# Fitting a Small Helical Binder to an Arginine-Rich Groove

The target here is a DUF2764 domain-containing protein, and the site on it poses a mixed chemical problem. Arginines crowd the surface, so a binder needs acids to answer them. Yet the target also places acids of its own among those arginines, along with patches of leucine and an exposed tyrosine on a loop. A negative charge can therefore help in one spot and clash a short distance away. Nothing below was measured: a structure prediction model generated the structures and the binding outcomes alike.

Target sequence: MGEFYPYLIASLPTLHFGMKPPFSFEQFLETCHRLIPEKDFQILRNLPRPENYSEEGRKHRFVERWIKFDTTLRNETARMRAGRRHIEAAPYLRPDTYTGPSLAPVVSAATMSPSLLDGEKVLDETRWKMLDELAIAHYFDLDALITYAYKLLILHRWERIRSADASLLLREALEQEAV

The binder is a 67-residue minibinder built from four short helices.

Starting binder sequence: MKEKVIDIYYFLALSGIDPSKMSSKTLKKIFKAFGLDEEESKIAEKILKEYYGVIDSEDILDYLDKV

In the starting pose, helix 1 of the binder runs past the target's R160, L116 and L117. The loop before helix 4 brings D56 to the target's R74, R127 and R157, close to the target's acid E120. Helix 4 then passes the target's E51 and R94. Each mutant below changes two binder residues of the running best, so try to guess each result before reading on.

## Helix 1 and the acid at position 56

The first mutant is A13P + Y63L. A13, in helix 1, rests on the target's L117, while Y63, in helix 4, only grazes P91 and Y92. A13P + Y63L on the binder: predicted binding sharply down vs. the running best. The model no longer places either new side chain with confidence, so there are no new contacts to read. Proline tends to disrupt helices, which may be the trouble at position 13. The starting design stays the running best.

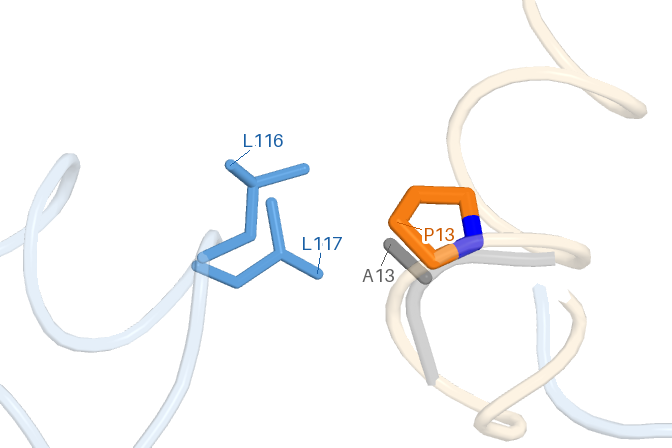
Close-up of A13P, laid onto the earlier design's pose, with the old side chain in gray, the new one in orange and the target's L116 and L117 in blue. These views use one predicted model apiece and draw its polar contacts as dashes; a bond that most other predictions lack is treated as absent in the text.

Next comes F34Y + D56E. F34, in helix 2, has no steady contact with the target. D56 pairs with three target arginines, R74, R127 and R157, and also lies against E120, a like charge. Scored the F34Y + D56E variant; predicted verdict: beneficial. Y34 now rests on the target's L169. E56 keeps only the R127 salt bridge, but it also lies against L123, while the binder's E58 pairs with R157 and D62 with R94. The longer acid probably helps by reaching L123 without giving up its charge, though the two swaps are not separated. Both carry forward.

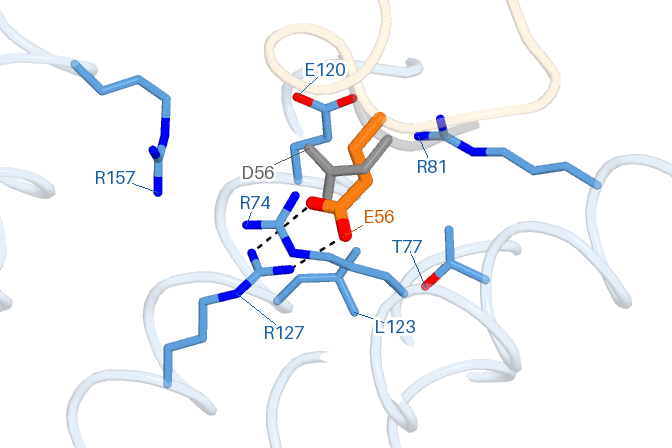
Close-up of D56E with the target's R74, T77, R81, E120, L123, R127 and R157.

The third mutant is Y10V + K29L. Y10, in helix 1, lies across the target's L117, R160 and I161, and K29, in helix 2, lightly brushes E177. The Y10V + K29L variant is thought to leave this binder less able to bind the target. V10 still meets L117 and I161 but loses R160, and L29 settles against E177. Valine is smaller than tyrosine and has no ring, a likely cost at position 10. Neither swap is kept.

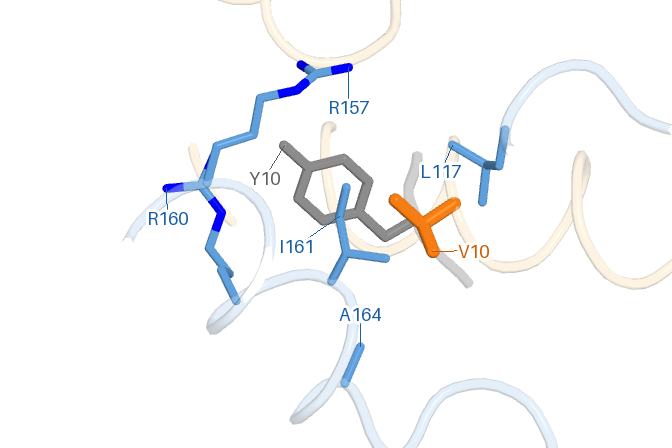
Close-up of Y10V with the target's L117, R157, R160, I161 and A164.

K29A + E56V returns to two familiar positions. K29 still has only its light touch on E177, and E56 holds R127 while lying against E120 and L123. K29A + E56V on the binder: predicted binding down vs. the running best. A29 has no steady contact. V56 moves onto the target's R74 and T77, and the binder's D62 loses its salt bridge with R94. An uncharged side chain cannot pair with R127, which probably matters here. The running best is unchanged.

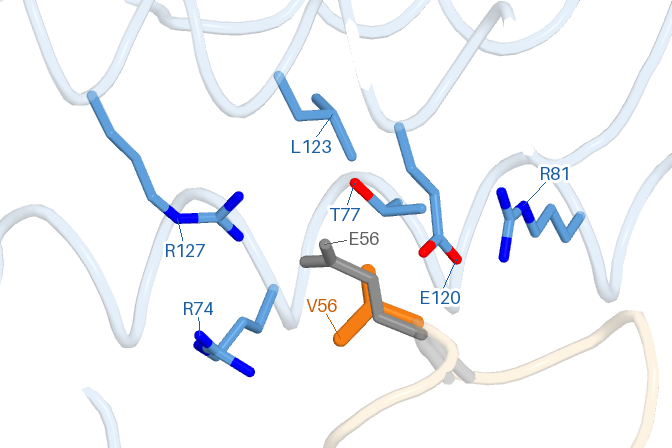
Close-up of E56V with the target's R74, T77, R81, E120, L123 and R127.

In L14A + G53Q, the helix 1 residue L14 rests on the target's L117, and the loop residue G53 sits lightly by R81, R85 and L116. Scored the L14A + G53Q variant; predicted verdict: strongly detrimental. A14 shifts to the target's D165, and Q53 stays near the two arginines but leaves L116. The binder's Y10 also loses L117, and its D18 loses a salt bridge with R85. Alanine offers less greasy surface than leucine, a plausible part of the loss. Both swaps are dropped.

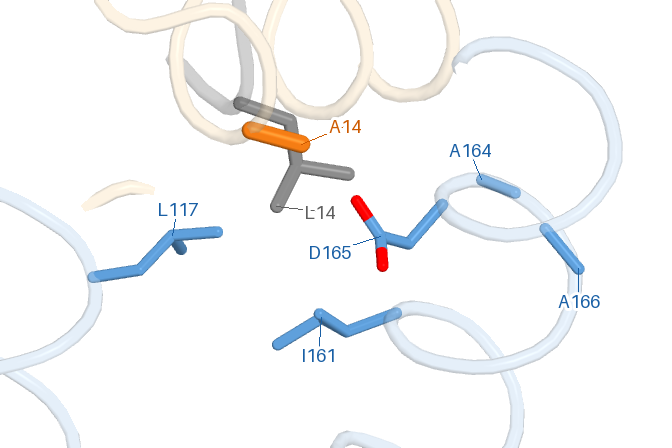
Close-up of L14A with the target's L117, I161, A164, D165 and A166.

Y9I + E56D pairs a helix 1 swap with a return to the shorter acid. Y9 has slight contact with the target's R81, L116 and E120; E56 has the R127 salt bridge and its contacts with E120 and L123. The Y9I + E56D variant is thought to leave this binder far less able to bind the target. Neither new side chain gets a trustworthy placement, so the contacts cannot say which swap does the damage. The running best stands.

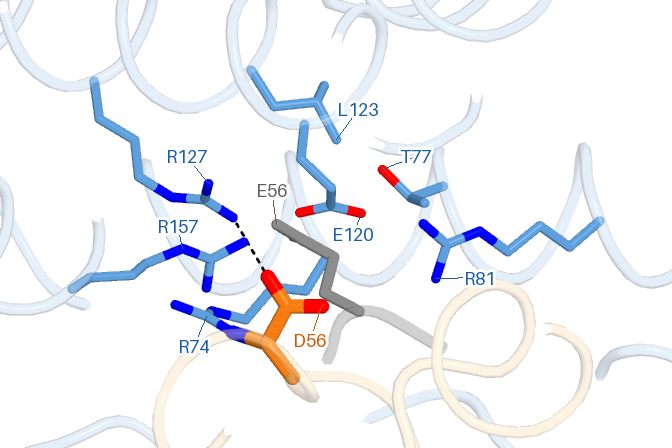
Close-up of E56D with the target's R74, T77, R81, E120, L123, R127 and R157.

## The loop before helix 4 and its neighbors

E50I + G53V works on the stretch leading into the loop. E50, in helix 3, makes a hydrogen bond from its backbone to the target's Y92, and G53 sits lightly by R81, R85 and L116. E50I + G53V on the binder: predicted binding sharply down vs. the running best. The predicted pose is too uncertain to show what either new residue touches. Valine is far bulkier than glycine, so crowding in the loop is one possible reason. Neither swap is carried forward.

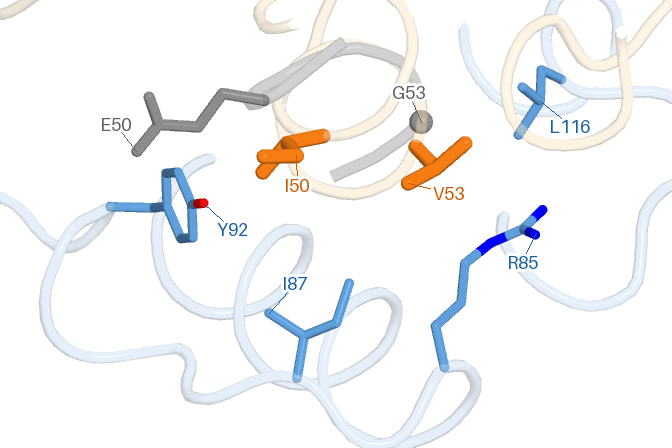
Close-up of G53V and E50I with the target's R85, I87, Y92 and L116.

Y34F + S57P tests the tyrosine already adopted in helix 2 alongside the first residue of helix 4. Y34 lies on the target's L169, and S57 hydrogen-bonds to E120 through both its backbone and its side chain. Scored the Y34F + S57P variant; predicted verdict: strongly detrimental. F34 stays on L169, but P57 keeps only a faint touch on E120, with both hydrogen bonds gone. Proline has no polar side chain to replace serine's, a likely contributor. The running best keeps Y34 and S57.

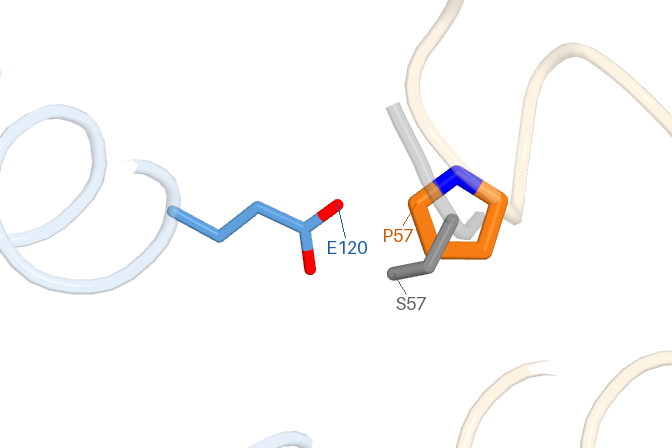
Close-up of S57P with the target's E120.

D7A + V54T removes an acid from helix 1 and adds a hydroxyl to the loop. D7 forms a salt bridge with the target's R160, and V54 nestles among A82, I87 and Y92. The D7A + V54T variant is thought to leave this binder about as able to bind the target. A7 touches nothing steadily. T54 keeps A82 and Y92, loses I87 and gains a hydrogen bond to R85, while the binder's E58 turns from R157 to R160. These gains and losses may roughly cancel. With no predicted advantage, the mutant is not adopted.

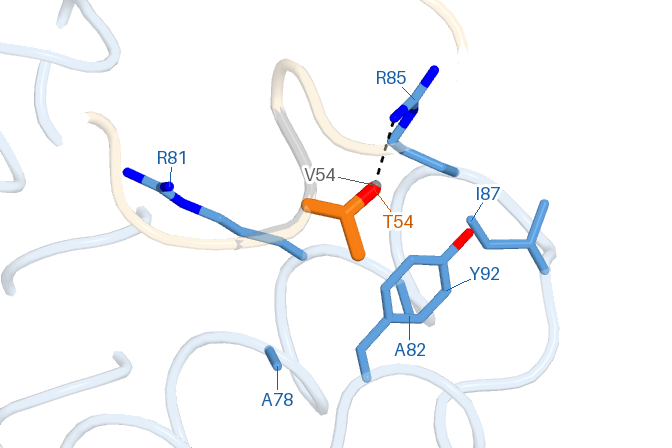
Close-up of V54T with the target's A78, R81, A82, R85, I87 and Y92.

D18L + Y63G comes next. D18, in the loop after helix 1, forms a salt bridge with the target's R85, and Y63 has its slight contact with P91 and Y92. D18L + Y63G on the binder: predicted binding sharply down vs. the running best. L18 merely skims R85, G63 touches nothing steadily, and the binder's D62 no longer lies against E51. Leucine has no charge to offer an arginine, which may explain part of the drop. Both original residues remain.

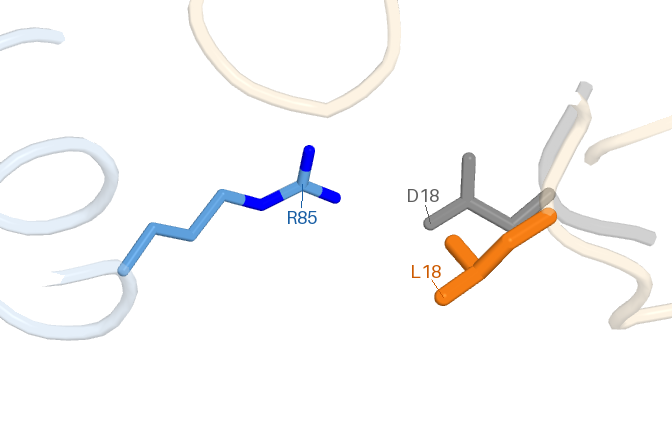
Close-up of D18L with the target's R85.

V54A + E56D trims two loop residues at once. V54 sits against the target's A82, I87 and Y92; E56 pairs with R127 and lies along E120 and L123. Scored the V54A + E56D variant; predicted verdict: strongly detrimental. A54 has only weak contacts, and D56 pairs with both R74 and R127 yet loses L123. More salt bridges do not bring a better prediction here; the shorter side chains probably fill the site less well. The running best is unchanged.

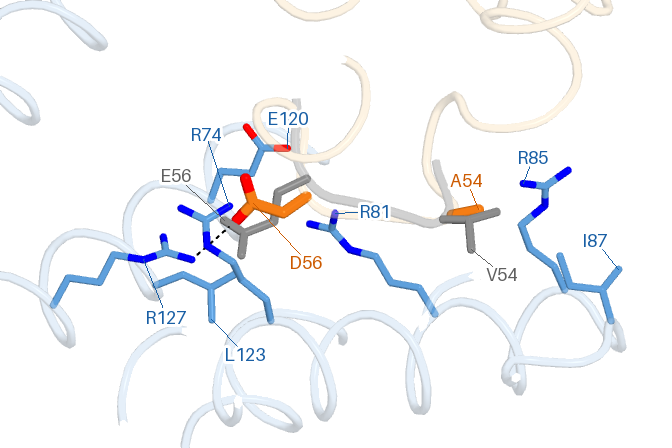
Close-up of E56D and V54A with the target's R74, R81, R85, I87, E120, L123 and R127.

## The opening of helix 4

In I6V + E58V, I6 in helix 1 rests on the target's R160, and E58 in helix 4 lies against R157 and forms a salt bridge with it. The I6V + E58V variant is thought to leave this binder far less able to bind the target. V6 still rests on R160, but V58 has just a passing contact with R74, and the binder's D18 loses its pairing with R85. Losing the acid at 58 is the likelier problem, since valine cannot form a salt bridge. Neither swap is kept.

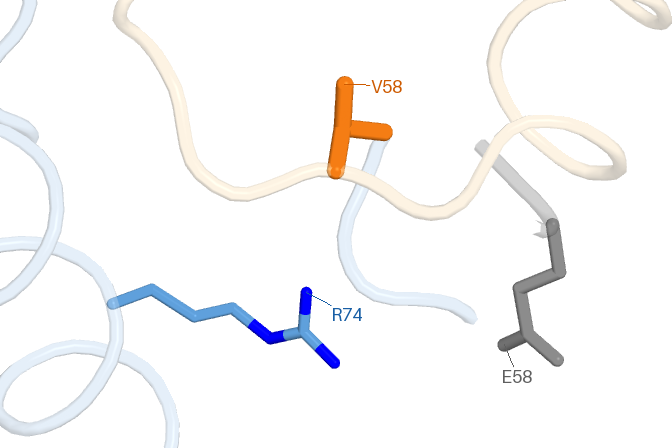
Close-up of E58V, with the old binder laid onto the new pose, beside the target's R74.

I30L + E58L puts another uncharged residue at 58. I30, in helix 2, has no steady contact, while E58 holds R157 as before. I30L + E58L on the binder: predicted binding sharply down vs. the running best. Neither leucine is placed reliably. The loss of charge at 58 could again be involved, but no contacts are available to confirm it. The running best keeps I30 and E58.

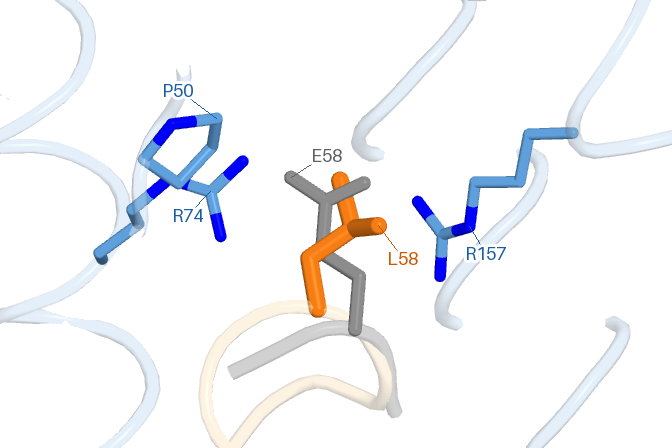
Close-up of E58L with the target's P50, R74 and R157.

I17H + E56D tries the shorter acid with a different partner. I17, in the loop after helix 1, has no steady contact, and E56 has its R127 salt bridge and its contacts with E120 and L123. Scored the I17H + E56D variant; predicted verdict: detrimental. H17 also touches nothing steadily. D56 pairs with R127 and R157 and stays against E120 but leaves L123, while E58 gives up R157. That lost reach to L123 may matter, though the contacts do not fully explain the result. Both swaps are set aside.

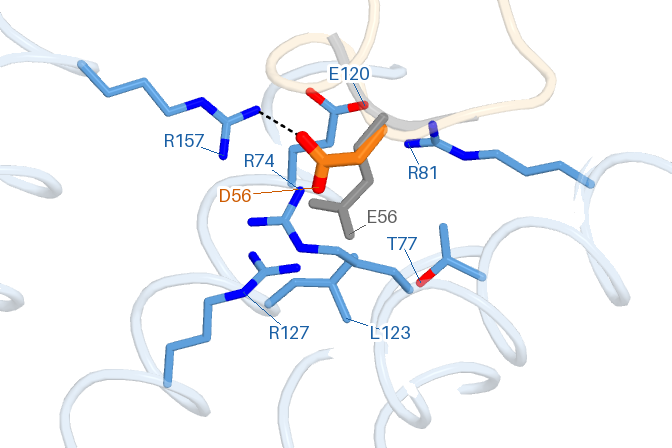
Close-up of E56D with the target's R74, T77, R81, E120, L123, R127 and R157.

E3T + S57D removes one acid and adds another. E3, in helix 1, has a backbone hydrogen bond and a salt bridge to the target's R160; S57 has its two kinds of hydrogen bond to E120. The E3T + S57D variant is thought to leave this binder less able to bind the target. T3 keeps only the backbone bond. D57 gains a salt bridge with R157 but loses both hydrogen bonds to E120. Placing a negative charge beside E120 is probably unfavorable. The running best keeps E3 and S57.

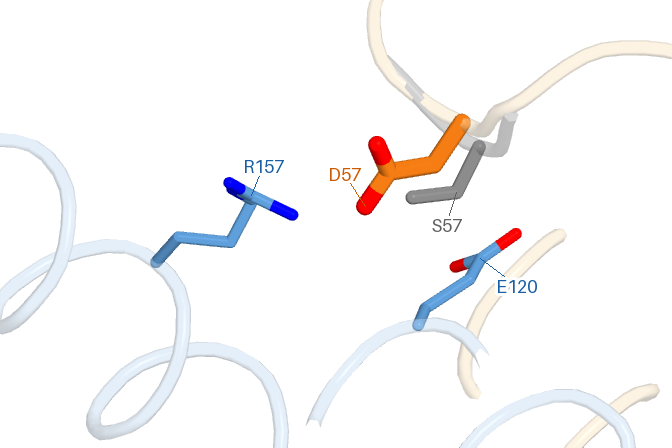
Close-up of S57D with the target's E120 and R157.

## From the loop back to helix 1

V54I + D62Y combines a loop swap with one in helix 4. V54 touches the target's A82, I87 and Y92. D62 forms a salt bridge with R94, but it also lies against E51, a like charge, while hydrogen-bonding to that residue's backbone. V54I + D62Y on the binder: predicted binding up vs. the running best. I54 meets A78, R85, I87 and Y92, and Y62 lies against E51 and R94. The neighboring Y63 now hydrogen-bonds to the backbone of Y92. Removing the negative charge beside E51 may help, though the two swaps remain unseparated. Both join the running best.

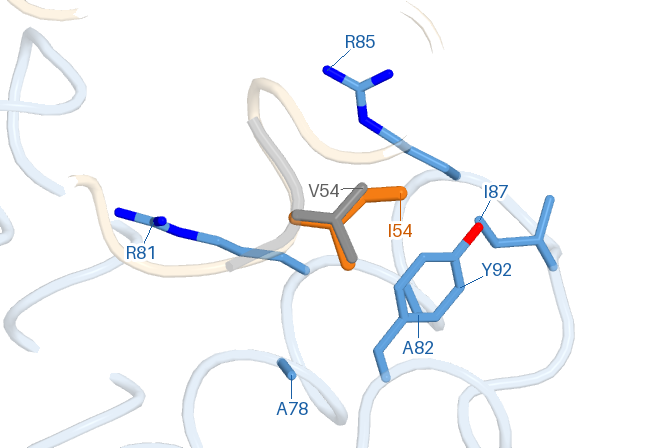
Close-up of V54I with the target's A78, R81, A82, R85, I87 and Y92.

I6L + A13M changes two helix 1 residues. In the current pose I6 only skims the target's R160, and A13 rests on L117. Scored the I6L + A13M variant; predicted verdict: beneficial. L6 lies firmly on R160, and M13 spans L116, L117 and E120, although the binder's Y10 gives up L117. Methionine's longer, greasy side chain probably covers more of the leucine patch, but credit is shared between the swaps. Both carry forward.

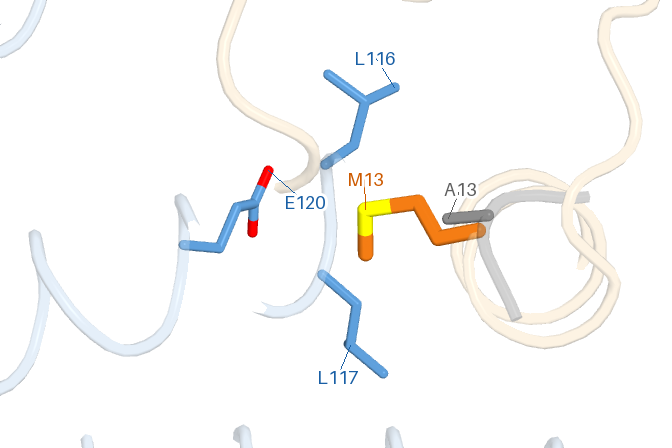
Close-up of A13M with the target's L116, L117 and E120.

L6D + F11Q makes helix 1 more polar. L6 now rests on the target's R160, and F11 lies against R171. The L6D + F11Q variant is thought to leave this binder far less able to bind the target. D6 does form a salt bridge with R160, and Q11 moves to L170, but the binder's E50 loses its contacts with Y92. R160 already pairs with E3 and D7, so a further acid may add little to offset the lost greasy surface. Both swaps are rejected.

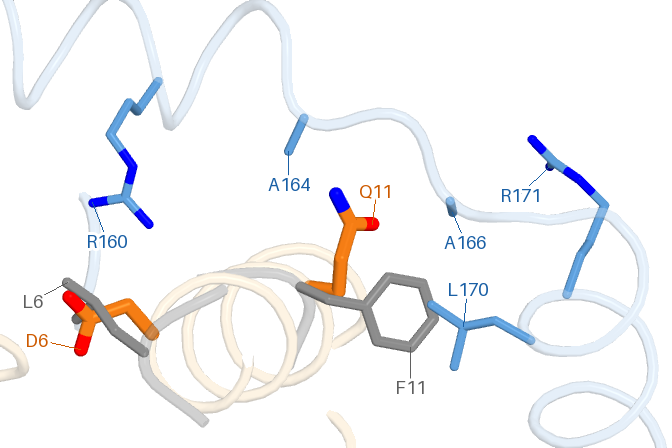
Close-up of F11Q and L6D with the target's R160, A164, A166, L170 and R171.

The overall best is therefore the I6L + A13M mutant, which also carries F34Y, D56E, V54I and D62Y. It is predicted to bind far better than the starting design.

Overall best binder sequence: MKEKVLDIYYFLMLSGIDPSKMSSKTLKKIFKAYGLDEEESKIAEKILKEYYGIIESEDILYYLDKV

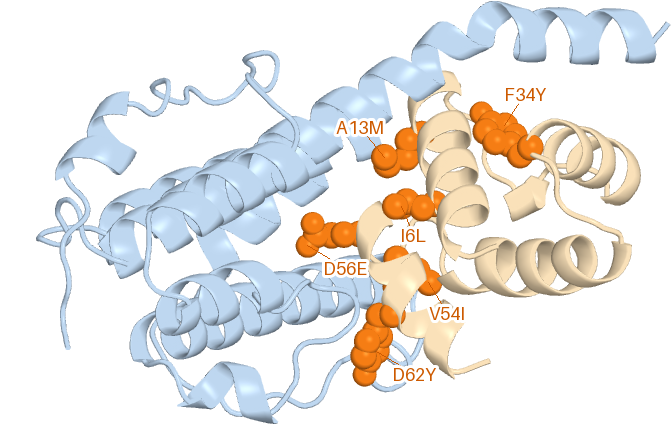
The whole final complex, with the target in pale blue, the binder in pale orange and the side chains that differ from the start as orange spheres.

## What this target wants from a binder

The predictions favor acids matched to particular arginines. On the binder, E3 and D7 face the target's R160, E56 faces R127, and E58 faces R74 and R157. They are not equally critical: D7A, tried with V54T, is predicted to cost almost nothing, whereas both mutants that remove the acid at 58 fall sharply. At 56, glutamate is favored over aspartate in every comparison, even where aspartate shows more salt bridges, and valine also does worse. Each of those tests includes a second swap, so the preference is consistent rather than isolated.

Greasy and aromatic side chains do the rest. The predictions favor leucine at 6, methionine at 13 and isoleucine at 54, with leucine kept at 14 and tyrosine at 10. Tyrosine at 62 suits a spot between the target's E51 and R94. Serine at 57 answers E120 with hydrogen bonds.

What to avoid follows from the same map: proline at 13 or 57, extra negative charge beside E120, uncharged residues at 58, and side chains in place of glycine at 53. These remain cautions, because every one was tested alongside another swap. The broader lesson is to match charge where the target offers an arginine, cover its leucines with greasy surface, and judge a new salt bridge by what is given up to make it.